User: The target is cytochrome b-c1 complex subunit 7 from Oryza: MSSMLSAFSQWFVNPRRNPLARLHMQAISSRLRKYGLRYDDLYDPKHDLDIKEALERLPREVVDARHQRLKRAMDLSMKHQYLSENDQAQQTPFRGYLSDMMDLVKKERLEREELGALPLHQRTLP

The starting design is a 66-residue minibinder: SVDELIERTLNGDEEAAYALVNVVRDGSEEDKDALMKYLDEGEDDEDAMQVLTVMNVLLMHIIIHN

Folding the sequences together gives this model.
Amino acid sequence: MSSMLSAFSQWFVNPRRNPLARLHMQAISSRLRKYGLRYDDLYDPKHDLDIKEALERLPREVVDARHQRLKRAMDLSMKHQYLSENDQAQQTPFRGYLSDMMDLVKKERLEREELGALPLHQRTLP
Amino acid sequence: SVDELIERTLNGDEEAAYALVNVVRDGSEEDKDALMKYLDEGEDDEDAMQVLTVMNVLLMHIIIHN
């Protein structure tokens, strides 16, 4: 394979250097705004127990807001409608609420597995 | 039927999930009403919330990548 093709591929996978990545993110943002969704709303807890646990640990208000956004998006989809232009402008599609909790849950799971491998007398007990 | 598609979607059948998305987009009014009734009546039902999430994921995948 030519080195030119390899360099071109690396250029495409680096979002800071790839104008197509910025255009792709703008298209994603536009679509999410139309339905009032956030990117973090689209994680599926059935296929990842860390996601399920993260959703269980989030504040009730955050989870309730997620559910309302999902229901609104489905209602708009059935009516073949979008949010008004004013409402679309007020959306924050990439403001996260779940990614940080998922990372924390994953870190704690890995720490538990590491501690479970140590002899009991070496664990921190009260 | 919508009820069958819902059950298959909960069991991980991706084709059934796409079929539910097609009901939302182009389905009969009877099928749309049945699906929305299920989703509205199940606000505290973990299964209904899972179906809602999967459908939104697939809908956005179609919209974003098409």
């Amino acid at each position: 394979m030519s080195s030119m093709l390899s360099a071109f591929s690396q250029w495409f996978v680096n979002p800071r250097r790839n104008p197509l990545a910025r255009l792709h993110m703008q298209a994603i943002s536009s679509r999410l705004r139309k339905y009032g969704l956030r990117y973090d709303d689209l994680y599926d807890p059935k296929h990842d127990l860390d996601i399920k646990e993260a959703l269980e640990r989030l504040p009730r208000e955050v989870v309730d807001a997620r559910h309302q956004r999902l229901k609104r998006a489905m209602d708009l989809s059935m009516k073949h409608q979008y949010l008004s232009e004013n409402d679309q402008a007020q959306q924050t599609p990439f403001r996260g609420y779940l990614s940080d909790m998922m990372d924390l849950v994953k870190k704690e799971r890995l720490e538990r597995e590491e501690l479970g491998a140590l002899p009991l007398h070496q664990r921190t007990l009260p | 039927s919508v009820d069958e598609l819902i059950e298959r979607t909960l069991n991980g059948d991706e084709e059934a999930a796409y079929a539910l998305v097609n009901v939302v987009r182009d389905g009969s009014e009877e099928d749309k009403d049945a699906l929305m009734k299920y989703l509205d009546e199940g606000e505290d039902d973990e299964d209904a919330m899972q179906v809602l999430t999967v459908m939104n994921v697939l809908l956005m995948h179609i919209i974003i990548h098409n």

Where does it sit?

Model: Its fourth helix lies along a largely hydrophobic target surface including Tyr35, Leu37, Leu42, Leu70 and Met74, while its second and third helices meet target Met78. Charged target residues, including Asp44, Lys46 and Lys71, line the site. All structures here are computed, and each change in binding is a prediction about the modelled interface, not a measurement.

User: Binder Leu35, in the third helix, rests against target Met78. Does lysine in place of Leu35 compromise recognition of the target?

Model: Yes, predicted recognition is compromised. The variant has no reliable placement on the target, possibly because a charge suits this hydrophobic contact poorly. The starting design remains the incumbent, the best so far.

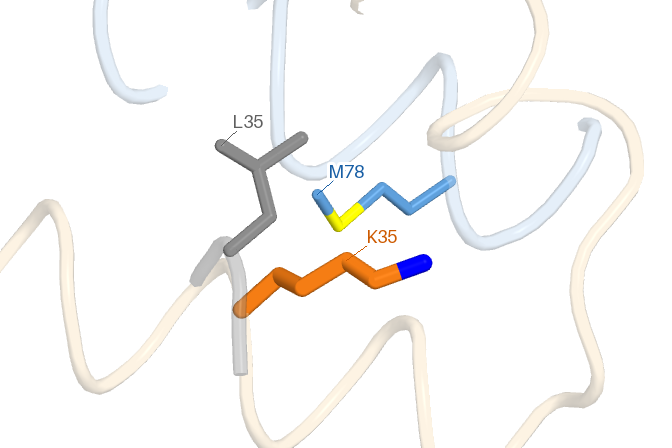
Lysine (orange) in place of Leu35 (gray), overlaid on the earlier design's pose, with target Met78 (blue). Dashes in these pictures mark polar contacts in a single prediction; the text follows the consensus of the predictions, so the two can differ.

User: Neighboring Met36 also touches target Met78. Relative to the incumbent, would isoleucine there be expected to raise or lower binding?

Model: Lower it, most likely. The binding arrangement becomes uncertain. Shorter, branched isoleucine may lack methionine's flexible reach.

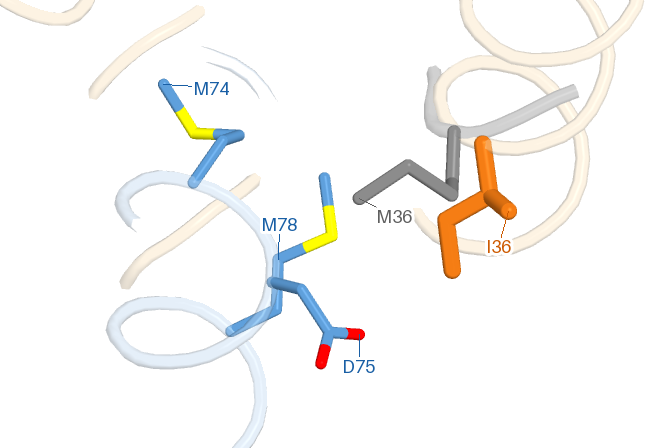
Isoleucine in place of Met36, with target Met74, Asp75 and Met78.

User: Leu59, in the binder's fourth helix, only grazes target Ser77. With tyrosine in its place, is binding stronger or weaker?

Model: Weaker, by prediction, with no dependable pose. So slight a contact explains little, though the larger ring may be hard to accommodate.

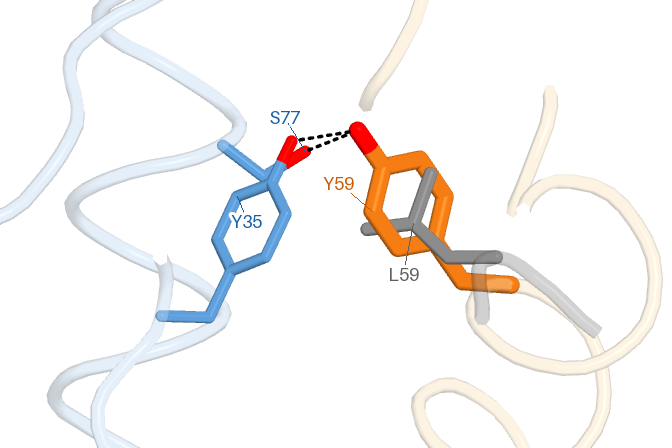
Tyrosine in place of Leu59, with target Tyr35 and Ser77.

User: Back at the contact with target Met78, does the binder bind better with tyrosine in place of Met36?

Model: No, it is predicted to bind worse, and its placement is unclear. Since both a branched chain and a ring lose here, the position may need something slender and flexible.

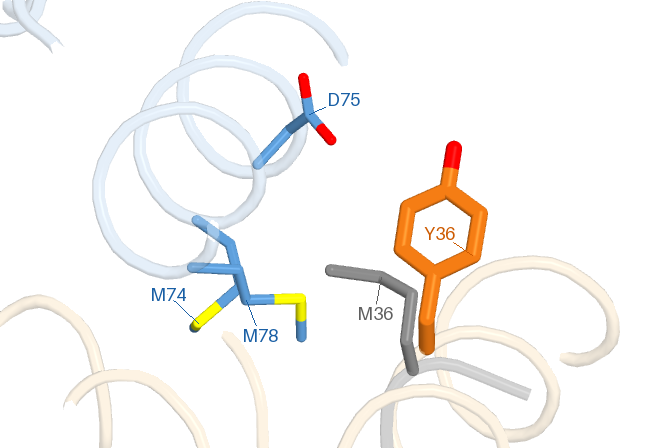
Tyrosine in place of Met36, with target Met74, Asp75 and Met78.

User: Leu52, in the binder's fourth helix, nestles against target Leu70, Lys71 and Met74. Does phenylalanine there compromise recognition?

Model: Yes, modelled recognition suffers. No trustworthy pose emerges, perhaps because the ring crowds a space that leucine already fills.

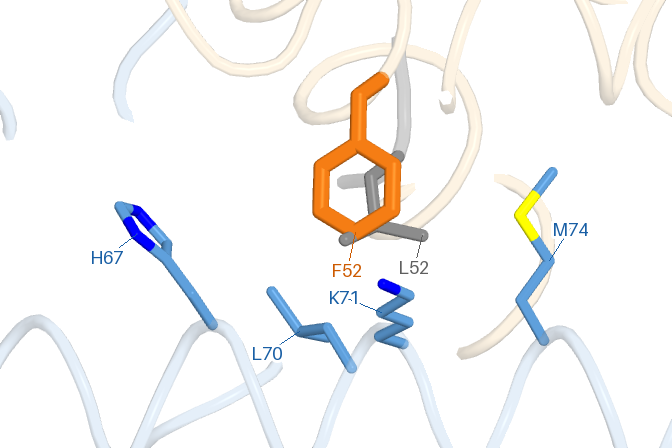
Phenylalanine in place of Leu52, with target His67, Leu70, Lys71 and Met74.

User: One turn along, binder Asn56 touches target Leu70 and hydrogen-bonds to its backbone. Would tyrosine in place of Asn56 be expected to raise or lower binding?

Model: Most likely lower it. The complex is too uncertain to show new contacts, but tyrosine is probably too bulky so near the target's backbone.

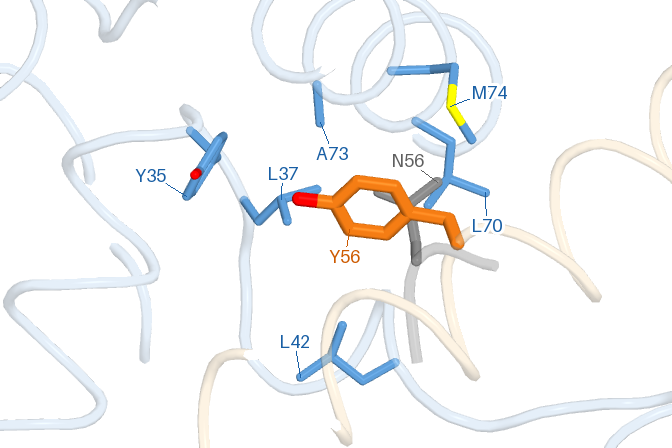
Tyrosine in place of Asn56, with target Leu37, Leu42, Leu70 and Met74.

User: Lys32, in the binder's third helix, brushes target Met78 and His80. Stronger or weaker with isoleucine there?

Model: Weaker is the prediction, and the binder finds no convincing position. Lysine's length or charge may matter more than those light contacts suggest.

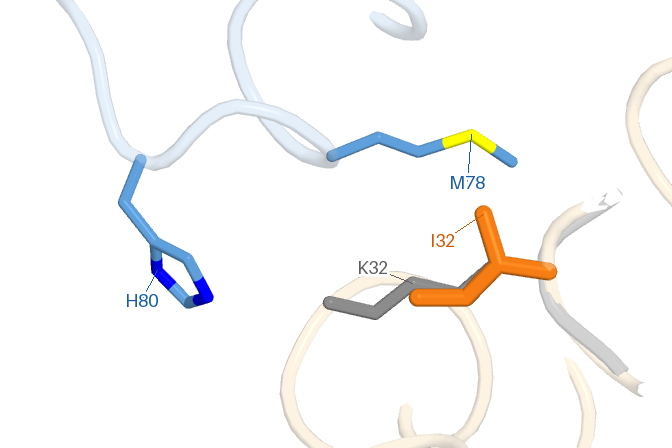
Isoleucine in place of Lys32, overlaid on the earlier design's pose, with target Met78 and His80.

User: Is binding better with glutamate in place of Lys32, reversing the charge beside target Met78 and His80?

Model: No, computed binding is worse, again without a settled pose. Both replacements remove a long, positive side chain, which may be the common cause, although the contacts do not establish it.

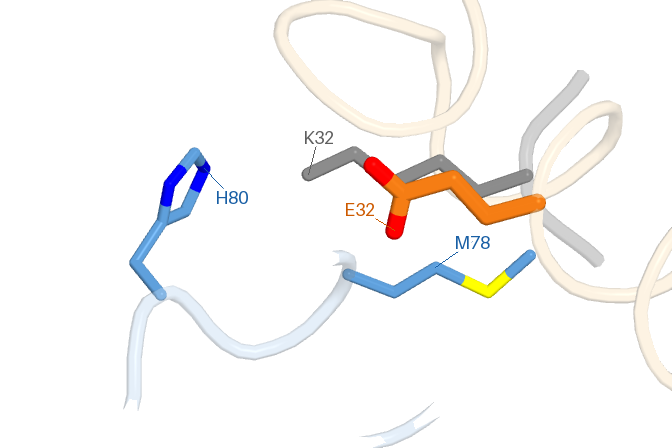
Glutamate in place of Lys32, with target Met78 and His80.

User: Thr53, in the binder's fourth helix, hydrogen-bonds to target Arg66. Does isoleucine in place of Thr53 compromise recognition?

Model: Yes, it is expected to. The variant cannot be placed with confidence. Isoleucine adds bulk and removes the hydroxyl, which plausibly suits this polar patch badly.

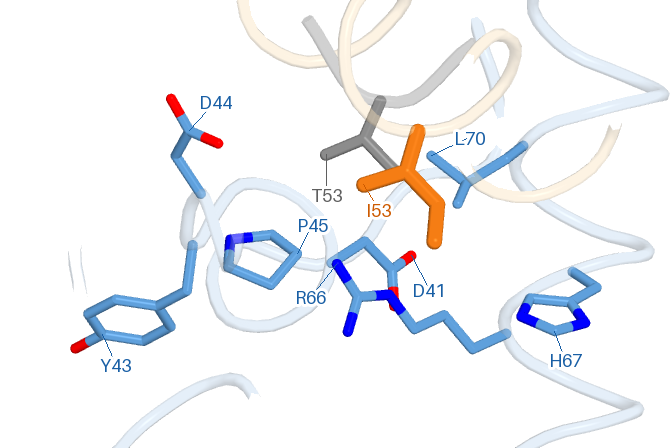
Isoleucine in place of Thr53, with target Asp44, Arg66, His67 and Leu70.

User: Next door, binder Val54 makes only glancing contact with target Asp44. Would threonine there raise or lower binding relative to the incumbent?

Model: Raise it, most likely, and by a large predicted margin. Thr54 hydrogen-bonds to target Asp44, and binder Gln50 now does too. Threonine keeps valine's shape while offering the carboxylate a hydroxyl, which probably explains the gain. This variant becomes the incumbent.

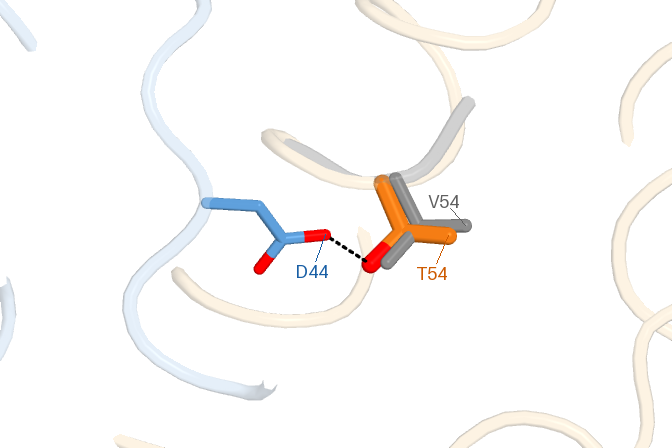
Threonine in place of Val54, with target Asp44.

User: Now take asparagine in place of Thr54, the residue bonded to target Asp44. Is that variant's binding stronger or weaker?

Model: Weaker, as modelled. Asn54 merely skims target Asp44 and Lys46, and binder Gln50 also loses its bond to that aspartate. Polarity alone seems insufficient without threonine's geometry, so Thr54 stays.

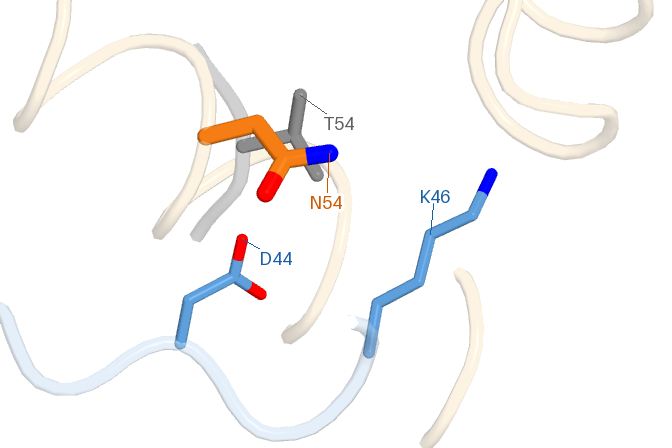
Asparagine in place of Thr54, with target Asp44 and Lys46.

User: Met60, late in the binder's fourth helix, lies against target Tyr35, Leu37 and Leu42. Does the binder bind better with isoleucine there?

Model: No, worse in the prediction. Ile60 keeps target Tyr35 and Leu37 but misses Leu42, and the bond from binder Gln50 to target Asp44 disappears. Isoleucine appears too short to span the patch.

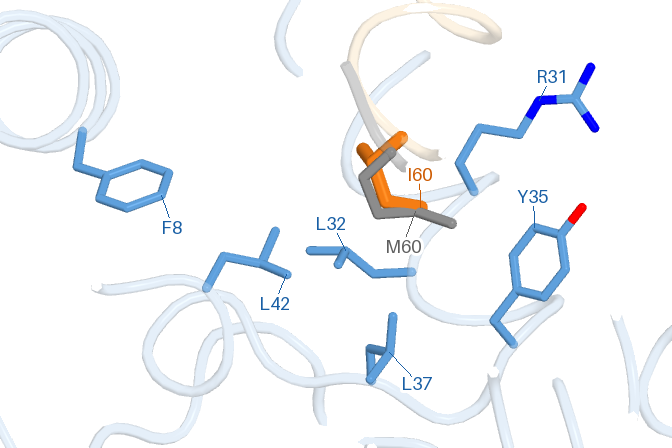
Isoleucine in place of Met60, with target Tyr35, Leu37 and Leu42.

User: Does alanine in place of Leu59, which lightly touches target Ser77, compromise recognition?

Model: Yes, predicted recognition falls sharply, and no reliable pose remains. The target contact does not account for this. With tyrosine also unfavorable, a medium-sized hydrophobic side chain may be needed to support the binder's own helical packing.

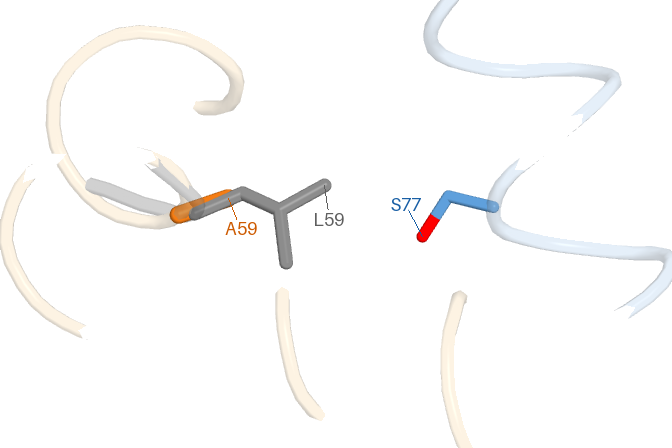
Alanine in place of Leu59, with target Ser77.

User: Leu39, in the binder's third helix, just reaches target Met74. Would isoleucine in its place be expected to raise or lower binding?

Model: Raise it greatly, according to the prediction. Ile39 sits against both target Lys71 and Met74, although the bond from binder Thr54 to target Asp44 is absent in this model. Branching nearer the backbone seems to fit the target helix more snugly. The new incumbent carries Ile39 and Thr54.

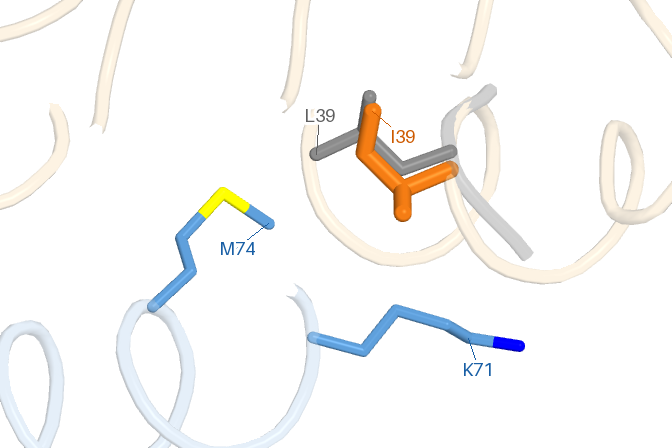
Isoleucine in place of Leu39, with target Lys71 and Met74.

User: Binder Asn56 still touches target Leu70 and bonds to its backbone. Which word fits valine in place of Asn56: stronger or weaker?

Model: Stronger, by prediction. Val56 gives up the hydrogen bond but contacts target Leu37 as well as Leu70. Binder Val57, Leu58 and Met60 gain contacts with target Phe8, Leu5 and Arg31, respectively, while binder Met55 loses target Met74. A compact hydrophobic residue probably fits between these leucines where tyrosine is too large. Val56 joins the incumbent.

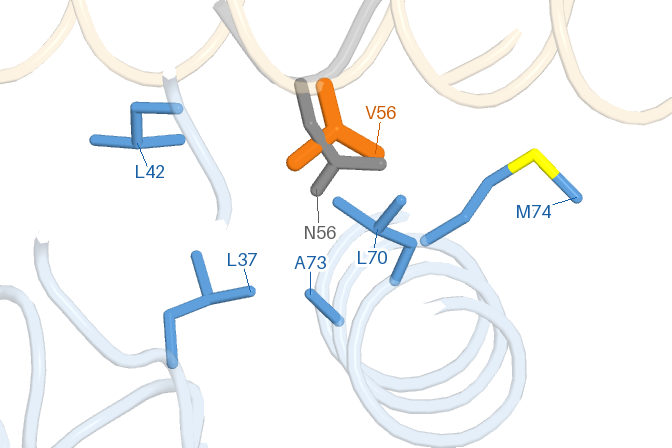
Valine in place of Asn56, with target Leu37, Leu42, Leu70 and Met74.

User: In this incumbent, Tyr18 of the second helix leans on target Met4. Is binding better with methionine in place of Tyr18?

Model: No, computed binding is about the same. Met18 makes no consistent target contact, suggesting that the ring's contact contributes little. The incumbent keeps Tyr18.

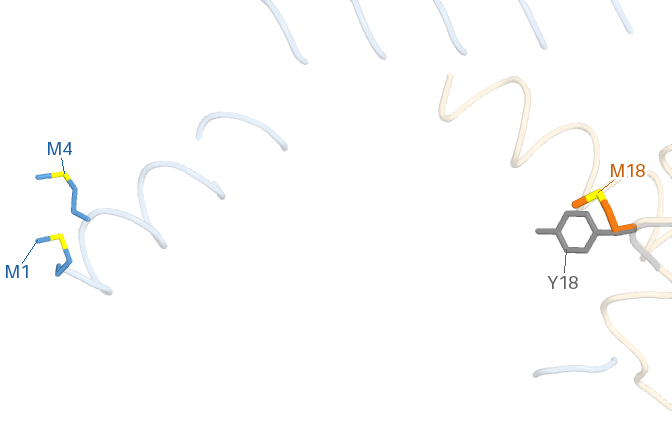
Methionine in place of Tyr18, with target Met1 and Met4.

User: Binder Leu52 still meets target Leu70, Lys71 and Met74. Does mutation to alanine compromise recognition?

Model: Yes, recognition is predicted to decline. Ala52 scarcely reaches target Leu70 and Met74. Binder Leu35 and Met55 pick up target Met74, and binder Thr53 bonds to target Arg66, but binder Tyr18, Val24 and Met36 lose target Met4, Met74 and Asp75, respectively. Alanine probably underfills a space that phenylalanine overfills, so Leu52 stays.

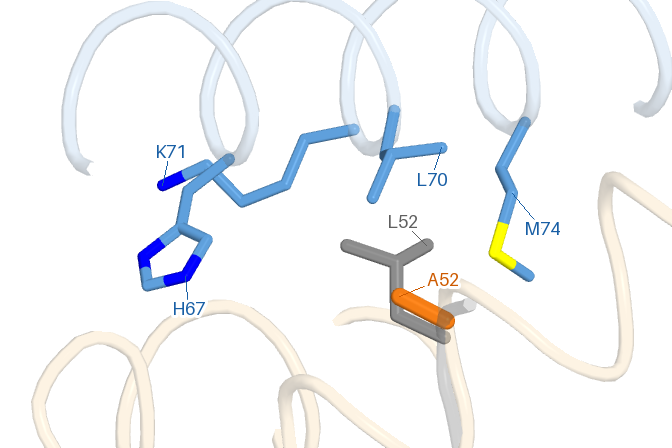
Alanine in place of Leu52, with target His67, Leu70, Lys71 and Met74.

User: Which design ranks highest overall?

Model: The one with isoleucine in place of Leu39, threonine in place of Val54 and valine in place of Asn56. Its predicted binding is far better than the starting design's, and its interface is modelled confidently, with binder Gln50 and Thr54 both bonded to target Asp44.

Its sequence is: SVDELIERTLNGDEEAAYALVNVVRDGSEEDKDALMKYIDEGEDDEDAMQVLTTMVVLLMHIIIHN

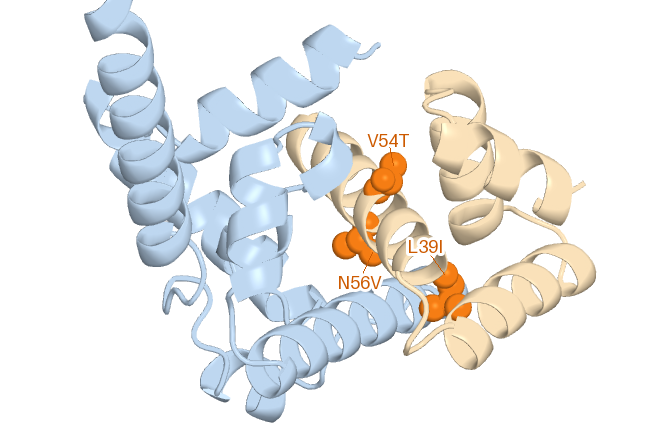
The whole final complex, with the target pale blue, the binder pale orange, and binder Ile39, Thr54 and Val56 as orange spheres.

User: What does this target want from a binder?

Model: The predictions favor closely fitted hydrophobic side chains. Against target Leu70, Lys71 and Met74, that means leucine at binder position 52, with isoleucine at 39 sharing the latter two. Position 56 favors compact valine between target Leu37 and Leu70, while 60 favors methionine, long enough to span target Tyr35, Leu37 and Leu42. Around target Met78, they favor keeping binder Lys32, Leu35 and Met36.

Near target Asp44, the preference is for small hydroxyl-bearing residues, with threonine at binder positions 53 and 54. Binder Asp40 and Glu43 form modelled salt bridges to target Lys71, though no variant tests them.

The predictions disfavor aromatic rings at binder positions 36, 52, 56 and 59, alanine at 52 or 59, isoleucine in place of Met36 or Met60, lysine at 35, and asparagine at 54. They also caution against treating a light contact as dispensable: binder Leu59 hardly touches the target, yet trimming it to alanine brings a large predicted loss.